Researcher: The surface in question belongs to mouse B box and SPRY domain-containing protein (Bspry), where strands and loops present a mix of aromatic, small nonpolar and charged residues. The binder is a nanobody, numbered sequentially rather than by an antibody scheme.

The target: SPLLTQLWAASVLGSLSGVEEVLIDERTVSPLLHLSEDRRTLTFIAKKSKVCSDEPERFDHWPNALAATAFQTGLHAWIVNVKHSCAYKVGVASDQLPRKGSGNDCRLGHNAFSWVFSRYDQEFCFSHNGYHEPLPLLRCPAQLGMLLDLQAGELVFYEPASGTVLHIHRASFPQVLFPVFAVADQLISIVRGPLAT

The starting nanobody: EVQLVESGGGLVQPGGSLRLSCAASGFTFSSYAMSWVRQAPGKGLEWIGRIYSGGSTSYNPSLKSLVTISRDNSKNTLYLQMNSLRAEDTATYYCARDTGYDFYSPEDYFDYWGQGTTVTVSS

Modelled complex:
């Protein structure tokens, strides 16, 4: 509801005594992606780079990446600038998400380990465990906010500029969740959180 | 009835350029992403790139410097401009209606295909 969204936004923005810094873990980044120096921007290059290190954590087929920080308890929020991409997924994934291979186990939204808001062209979906719920958005959002309440078992996708809730997913989440990203054209960027002084 | 008809193929010398067209009918062309795919003799399908309904493009990175995809929604026509052609670009070129929910699976995400137009690059 708008009240719940307002309360979540106010709590995150007004009470960030520590920084909710979401930075991408370079060891996880698919060779189809370039990660910016500040670790916030993923650019789809689509050419599998031979110079990427052979990390156990690295996705080797799908254009995925994980954040470096895992969430285990509490309330977390982050925002992604998506205005430049018509093909992306953003959400959360379990530490159990496999990294290697072209199967659905590594394909975000097609397995029990990932929960994502996705865009392709003008179509938007929420996806988990192979179930794809169409989201009838009237406009393409420029930014996507995510609010994760691990105690309540809620993952909320919202539009920061308007405060509009786009989707709420309620589940019993696994113990460890990472922000997860995929991009298959142009780029997406994690928006800097407010920094505590 | 959805129909996609490619044209503009033919013989071209190495280093040359060629523009392929795909005439679309039987659906609201402006509402769909469209892709180009090619198949060299004896090889599998190779996705070239896609143009979204709003005009943004995404390309196979191995081909990005060689190709440009455009569309003219008023003429229901999809285009592929190819430059600096080489012998390995010899292939049958297909246009396809792109309904892909997910990335990089050409046959899984294309519900209608043209019959193809053949491009031969030889001296």
């Amino acid at each position: 509801s708008p009240l719940l969204t307002q309360l979540w936004a106010a709590s995150v923005l007004g009470s960030l005594s520590g920084v909710e810094e979401v930075l991408i873990d370079e060891r996880t980044v698919s060779p189809l992606l370039h990660l910016s120096e500040d670790r916030r921007t993923l650019t789809f290059i689509a050419k599998k780079s031979k110079v990427c290190s052979d990390e156990p954590e690295r996705f080797d087929h799908w254009p995925n990446a994980l954040a470096a920080t895992a969430f285990q308890t509490g309330l977390h929020a982050w925002i992604v600038n998506v205005k430049h991409s018509c093909a992306y997924k953003v959400g959360v994934a379990s530490d159990q998400l496999p990294r290697k291979g072209s199967g659905n186990d590594c394909r975000l939204g097609h397995n029990a380990f990932s929960w994502v808001f996705s865009r392709y062209d003008q179509e938007f979906c929420f996806s988990h465990n192979g179930y794809h719920e169409p989201l009838p958005l009237l406009r393409c959002p420029a930014q996507l906010g995510m609010l994760l309440d691990l105690q309540a078992g809620e993952l909320v996708f919202y539009e920061p500029a308007s405060g509009t809730v786009l989707h709420i997913h309620r589940a019993s989440f696994p113990q460890v969740l990472f922000p997860v990203f995929a991009v298959a054209d142009q780029l997406i960027s994690i928006v800097r959180g407010p920094l505590a002084t | 009835e959805v129909q996609l008809v490619e044209s503009g193929g033919g013989l071209v010398q190495p280093g040359g350029s060629l523009r392929l067209s795909c005439a679309a009918s039987g659906f609201t062309f402006s509402s769909y992403a469209m892709s180009w795919v090619r198949q060299a003799p004896g090889k599998g399908l190779e996705w070239i790139g896609r143009i979204y309904s709003g005009g943004s493009t995404s390309y196979n990175p191995s081909l990005k410097s060689l190709v440009t995809i455009s569309r003219d929604n008023s003429k229901n026509t999809l285009y592929l401009q190819m430059n600096s052609l080489r012998a390995e670009d010899t292939a049958t070129y297909y246009c396809a209606r792109d309904t892909g929910y997910d990335f990089y699976s050409p046959e899984d995400y294309f519900d209608y295909w043209g019959q193809g137009t053949t491009v031969t690059v030889s001296s």

Modeller: Structures and binding effects alike are computed, and none has been tested experimentally. Each round edits the running best, initially the starting nanobody.

Researcher: Round one makes Y52R in CDR2, with D98L, Y101L and D102Q in CDR3. What happens?

Modeller: The start has no reliable pose from which to read contacts. The variant ranks worse and is also unsettled, leaving the drop unexplained.

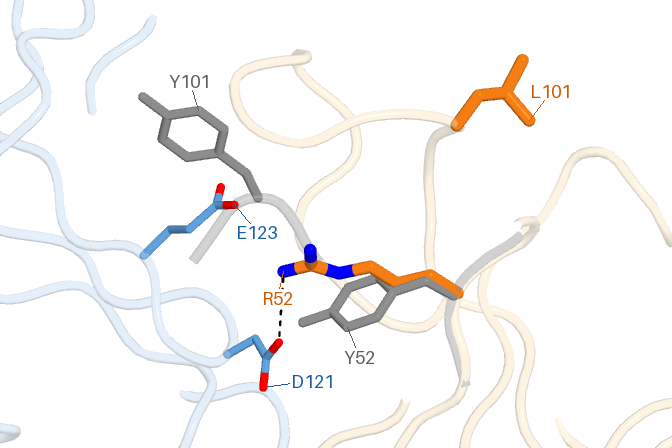
Y52R and Y101L near target D121 and E123, old binder overlaid on the new pose; old side chains are gray, new ones orange and target residues blue. These views use one predicted model apiece and draw its polar contacts as dashes; the text follows the consensus of the predictions, so the two can differ.

Researcher: What about T99E, F103W, S105P, P106S and E107G, all in CDR3?

Modeller: Predicted binding is improved, making this the running best. A pose emerges with W103 against target P63 and A184, and P105 grazing target H61. The larger ring may anchor the loop, though no edit is isolated.

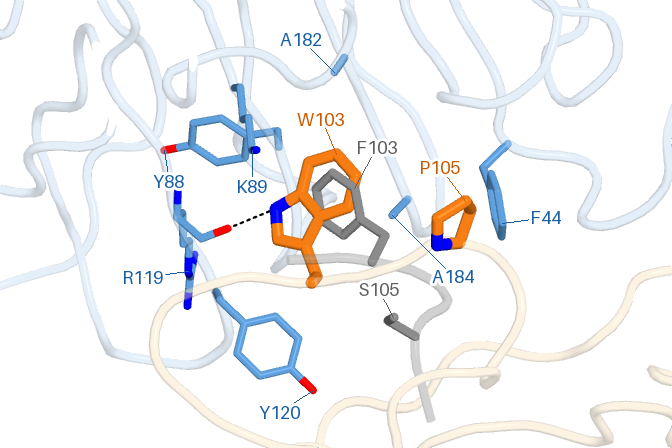
F103W and S105P, with target F44, Y88, K89, Y120 and A184.

Researcher: And R50Y, Y52K and G54N in CDR2?

Modeller: Y52 lies against target C86, D121 and D185, hydrogen-bonding to the last. R50 brushes target Y120, A184 and D185, and G54 skims target D121 and Q122. Computed binding goes down sharply. The pose becomes uncertain; losing the Y52 ring is one possible cause.

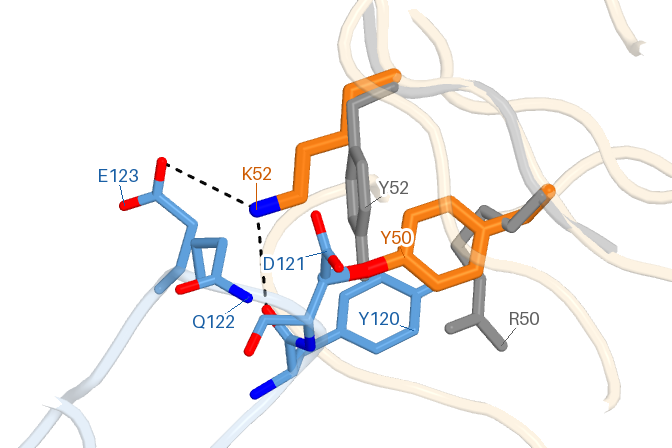
Y52K and R50Y near target Y120, D121, Q122 and E123, old binder overlaid.

Researcher: CDR2's S58 only grazes target D185 and Q186. What does S58Y do?

Modeller: It is predicted to be neutral and is not kept. Y58 rests on target F44, D185 and Q186 and hydrogen-bonds to the F44 backbone. Binder Y52 and D98 lose some packing, perhaps offsetting that gain.

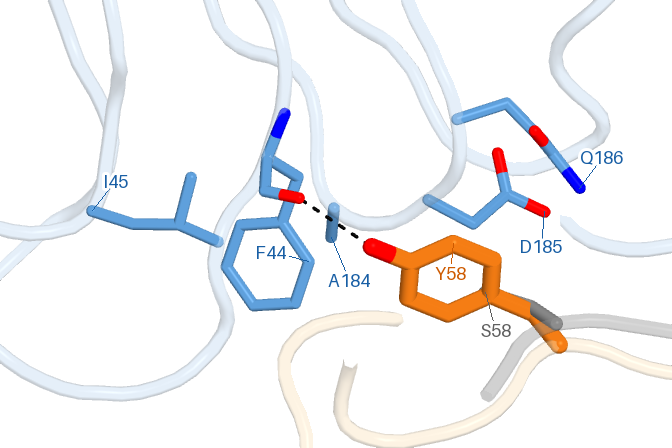
S58Y beside target F44, D185 and Q186.

Researcher: Round five combines S58Y with S31R in CDR1 and E99R and Y104H in CDR3. How does that fare?

Modeller: Beforehand, S31 brushes target D121, Y104 brushes target W62, and E99 has no stable partner. The variant ranks far better and becomes the running best. Y58 again engages target F44, and R99 forms a salt bridge with target E123, while R31 and H104 make only glancing contact. Swapping an acid for a base near E123 plausibly helps, but the credit belongs to the set.

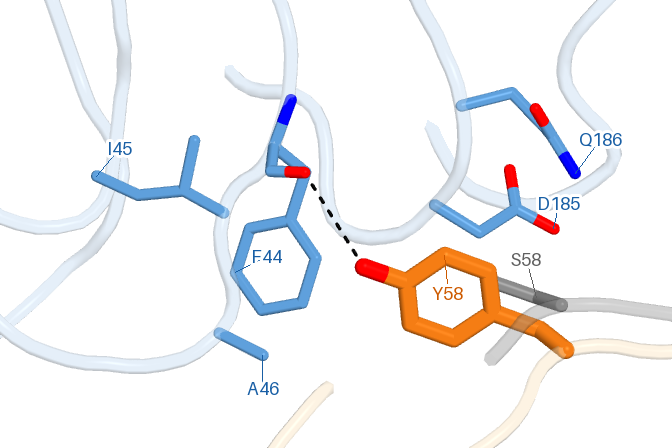
S58Y among target F44, A46, D185 and Q186.

Researcher: What of S56N in CDR2 together with W103L?

Modeller: S56 skims target C86, while W103 fills a target pocket formed by P63, A87, Y88, K89, Y120, A182 and A184. Predicted binding is unchanged, so neither stays. Leucine covers part of the pocket and N56 settles against C86, but the R99 salt bridge goes. Gains and losses may cancel.

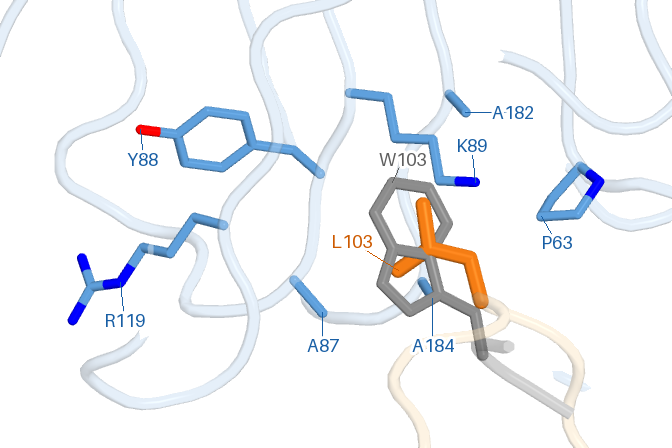
W103L with target P63, A87, Y88, K89 and A184.

Researcher: R99 pairs with target E123. What follows from R99M alone?

Modeller: It ranks about the same, and R99 stays. Methionine merely brushes target Y120, which suggests the salt bridge is dispensable here.

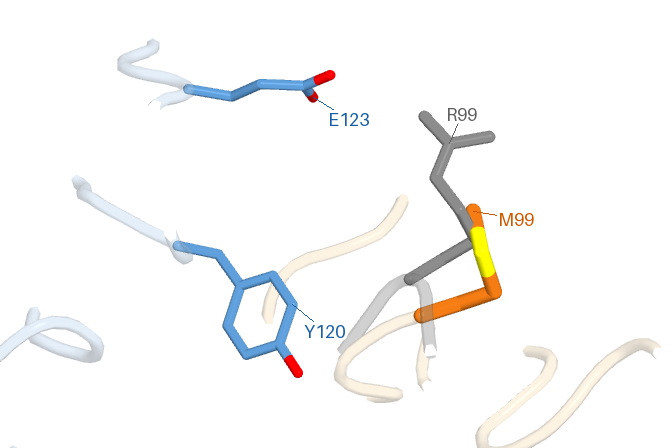
R99M near target Y120 and E123.

Researcher: And S56N with G100E in CDR3?

Modeller: S56 lightly touches target C86, as G100 does target Y120. Computed binding holds level, and the pair is dropped. N56 leans on C86, while E100 adds little contact. Binder R31 gains a salt bridge to target E123, possibly balancing lost hydrogen bonds to target D121 and Y120.

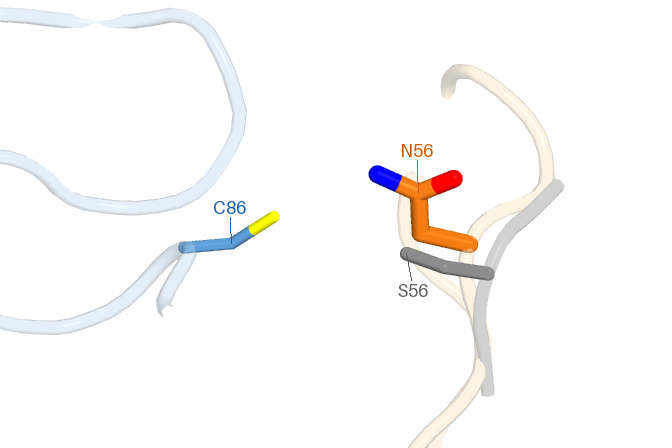
S56N beside target C86.

Researcher: Suppose G100E comes with D102W instead?

Modeller: D102 holds a salt bridge with target R107. Predicted affinity decreases. W102 reaches target A87, Y88, K89 and A184, but E100 sits near the like charge of target E123, and the salt bridges from binder positions 99 and 102 disappear. Those electrostatic costs may outweigh the packing.

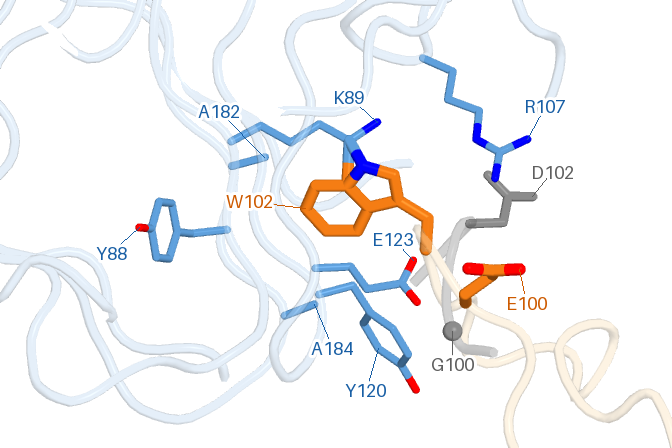
D102W and G100E with target Y88, K89, R107, E123 and A184.

Researcher: Round ten pairs D102W with the framework edit K64E. What is the result?

Modeller: K64 has no lasting contact, and D102 still pairs with target R107. Predicted binding is slightly improved, and both edits carry forward. The pose shifts, with W102 against target Y120, E64 forming a salt bridge to target K47, and S56 hydrogen-bonding to target D185 and Q186. The new charge pair may compensate for the old one.

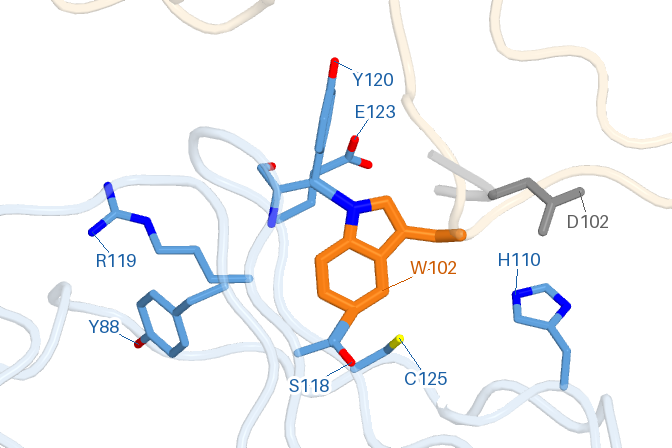
D102W near target Y88, H110, Y120 and E123, old binder overlaid.

Researcher: G100 still grazes target Y120. How does G100E do by itself?

Modeller: It is predicted to be deleterious. Glutamate gains no firm contact, the pose moves, and binder A33 and R50 lose hydrogen bonds to target D121 and Y120. Glycine's small size or flexibility may matter, although the earlier pairing with S56N tolerates its loss.

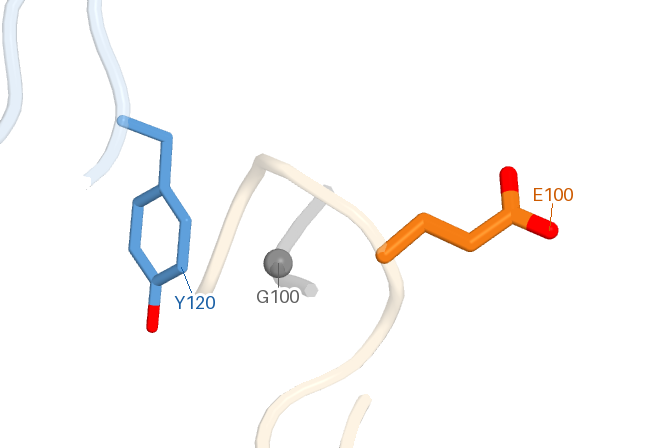
G100E beside target Y120.

Researcher: Y58 now lies against target F44, A46 and D185, hydrogen-bonding to D185 and the Q186 backbone. What about Y58K?

Modeller: Predicted affinity decreases steeply. Lysine makes a salt bridge with D185, but the pose shifts and binder Y52, S53 and S56 lose contacts. Apparently a charge pair cannot replace a ring that both packs and hydrogen-bonds.

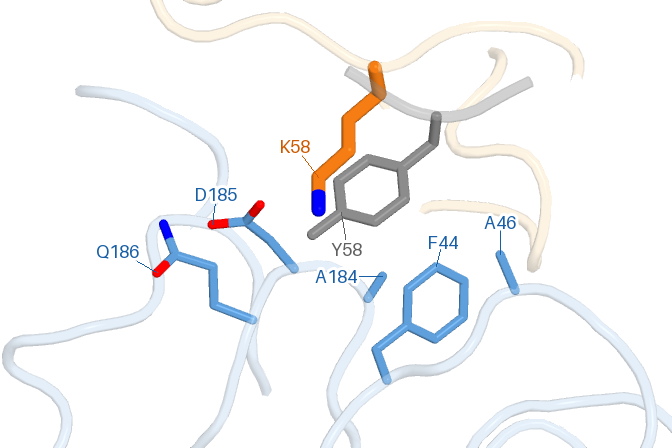
Y58K with target F44, A46, D185 and Q186.

Researcher: And S56N alone, now that S56 hydrogen-bonds to target D185 and Q186?

Modeller: That ranks worse. Asparagine touches both but keeps only the bond to D185. Serine probably fits this spot more neatly; in the earlier neutral combinations, position 56 faces target C86 instead.

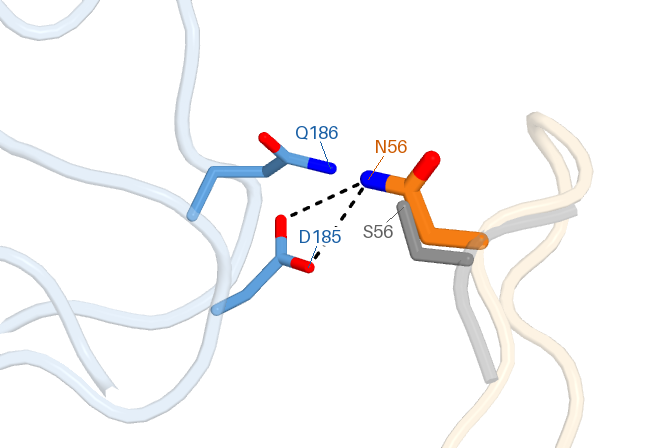
S56N beside target D185 and Q186.

Researcher: What does G100E do alongside W103Y?

Modeller: In the running best, G100 skims target Y120 and W103 has no consistent partner. Predicted binding is greatly reduced. E100 forms a salt bridge with target R107, and Y103 meets target F44 and A46, hydrogen-bonding to the A46 backbone. Yet the pose shifts and binder A33 and R50 again lose their hydrogen bonds, so the new contacts may come at the expense of better ones.

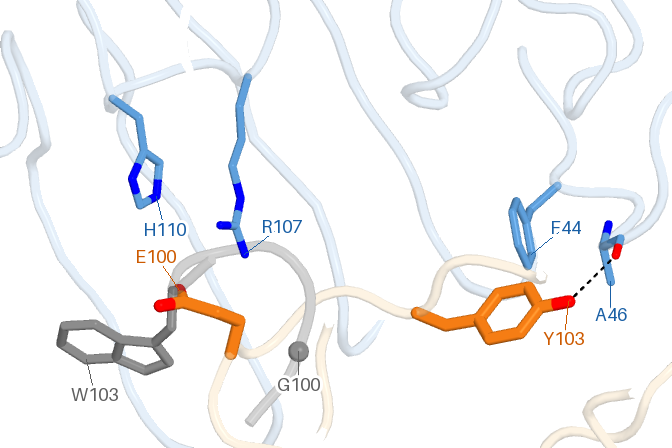
W103Y and G100E with target F44, A46, R107 and H110, old binder overlaid.

Researcher: Round fifteen makes Y101G and H104Y in CDR3. How do they compare?

Modeller: Y101 rests on target K89, and its backbone hydrogen-bonds to target R107, which H104 brushes. Computed binding goes up, giving a new running best. The G101 backbone bonds to target Y120 and W103 reaches target A46, while Y104 has no stable contact. Glycine may let the loop settle differently, though the edits are not separated.

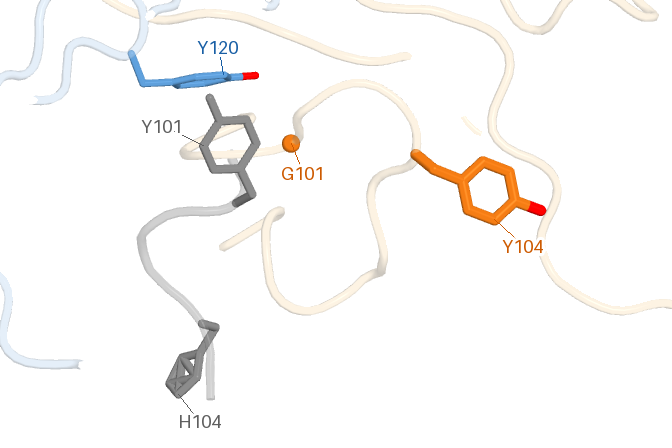
Y101G and H104Y with target Y120, old binder overlaid.

Researcher: What about W102Q?

Modeller: By now W102 occupies the target pocket, touching P63, Y88, K89, A182, V183 and A184. Predicted binding is unchanged, and W102 stays. In a shifted pose, Q102 lies against target H110 and H132, its backbone bonding to target R107. W103 moves onto target P63 and A87, so the neighbouring tryptophan may be standing in.

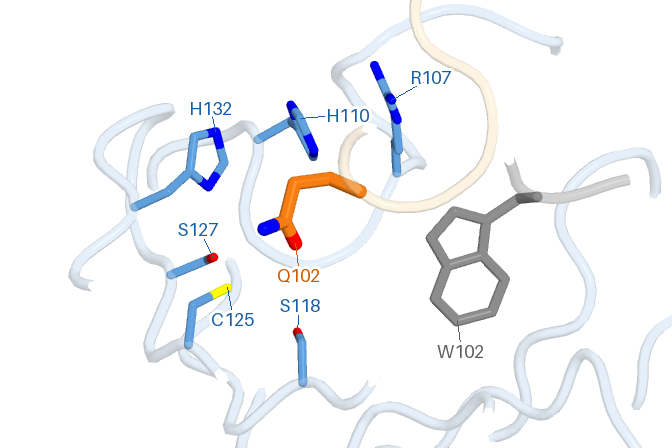
W102Q near target R107, H110 and H132, old binder overlaid.

Researcher: And W103L with P105D?

Modeller: W103 sits against target L32, F44 and A46, while P105 has no regular partner. The pair is predicted to be neutral and is set aside. L103 contacts target L32, F44, H61, W62 and P63, and D105 hydrogen-bonds to H61. Binder Y58 loses its hold on target D185, which may cancel the gains.

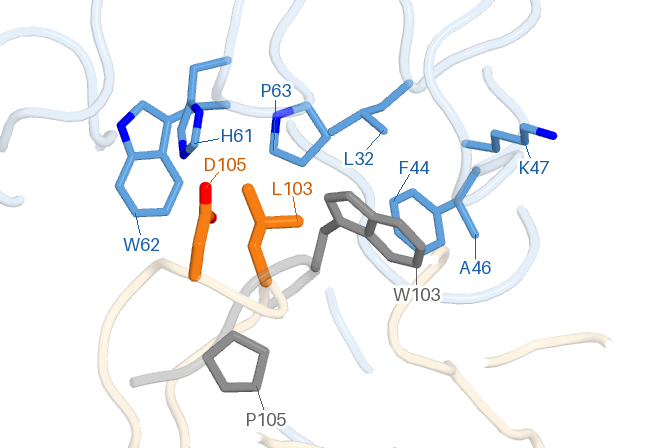
W103L and P105D among target L32, F44, H61, W62 and P63.

Researcher: What if W103L comes with D108E, also in CDR3?

Modeller: W103 starts from the same contacts, and D108 has none that persist. Predicted affinity increases, and this becomes the running best. L103 covers the same largely nonpolar patch as in the previous round, this time with Y58 still holding target D185. E108 finds no stable partner, so the contacts don't explain its part.

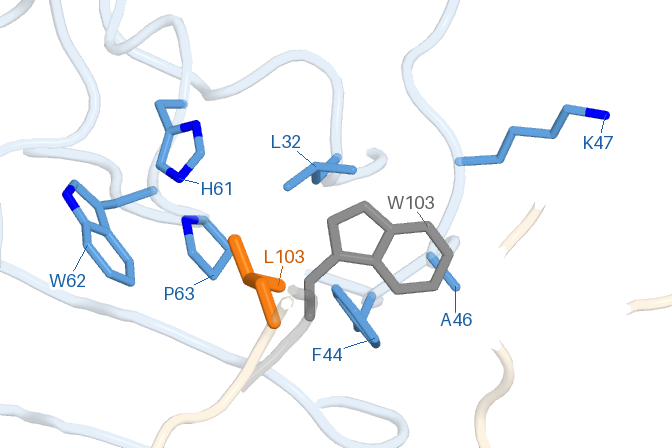
W103L among target L32, F44, H61, W62 and P63.

Researcher: G100 remains in light contact with target Y120. What does G100F do?

Modeller: It ranks far worse. The ring only grazes target R107, Y120 and E123, while binder A33, Y52 and D98 lose packing on target D121, A87 and Y120, respectively. Taken with G100E, this suggests trouble from bulk or lost backbone freedom, beyond charge alone.

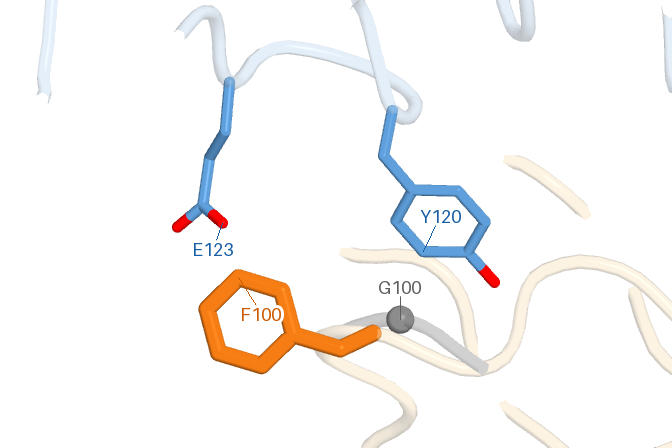
G100F near target Y120 and E123.

Researcher: Which design is best overall?

Modeller: The one from round eighteen, which ranks far better than the start and has a confidently predicted interface. Relative to the start, it carries S31R, S58Y, K64E, T99R, Y101G, D102W, F103L, S105P, P106S, E107G and D108E.

Its sequence: EVQLVESGGGLVQPGGSLRLSCAASGFTFSRYAMSWVRQAPGKGLEWIGRIYSGGSTYYNPSLESLVTISRDNSKNTLYLQMNSLRAEDTATYYCARDRGGWLYPSGEYFDYWGQGTTVTVSS

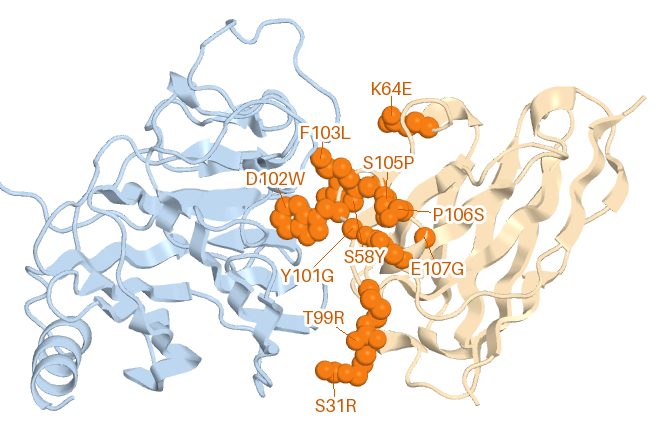
The whole final complex, target pale blue and binder pale orange, with side chains that differ from the start as orange spheres.

Researcher: So what does this target want from a binder?

Modeller: The predictions favor tyrosines at binder positions 52 and 58, the first against target C86, A87, Y120, D121 and D185, the second spanning target F44, A46 and D185. Around them, they favor hydrogen bonds from a small S56 to target D185, from S53 and the A33 backbone to target D121, and from R50 and D98 to target Y120.

In CDR3, they favor glycine at 100, and perhaps 101, followed by nonpolar side chains: W102 in the target pocket around Y88, K89 and A184, and L103 on the target patch around L32, F44 and W62. That pair tolerates some substitution, as does R99 opposite target E123.

In the final pose, the predictions argue against glutamate or phenylalanine at 100, lysine at 58 and asparagine at 56. A new salt bridge appears to be a poor trade when it unsettles the surrounding packing and hydrogen bonds.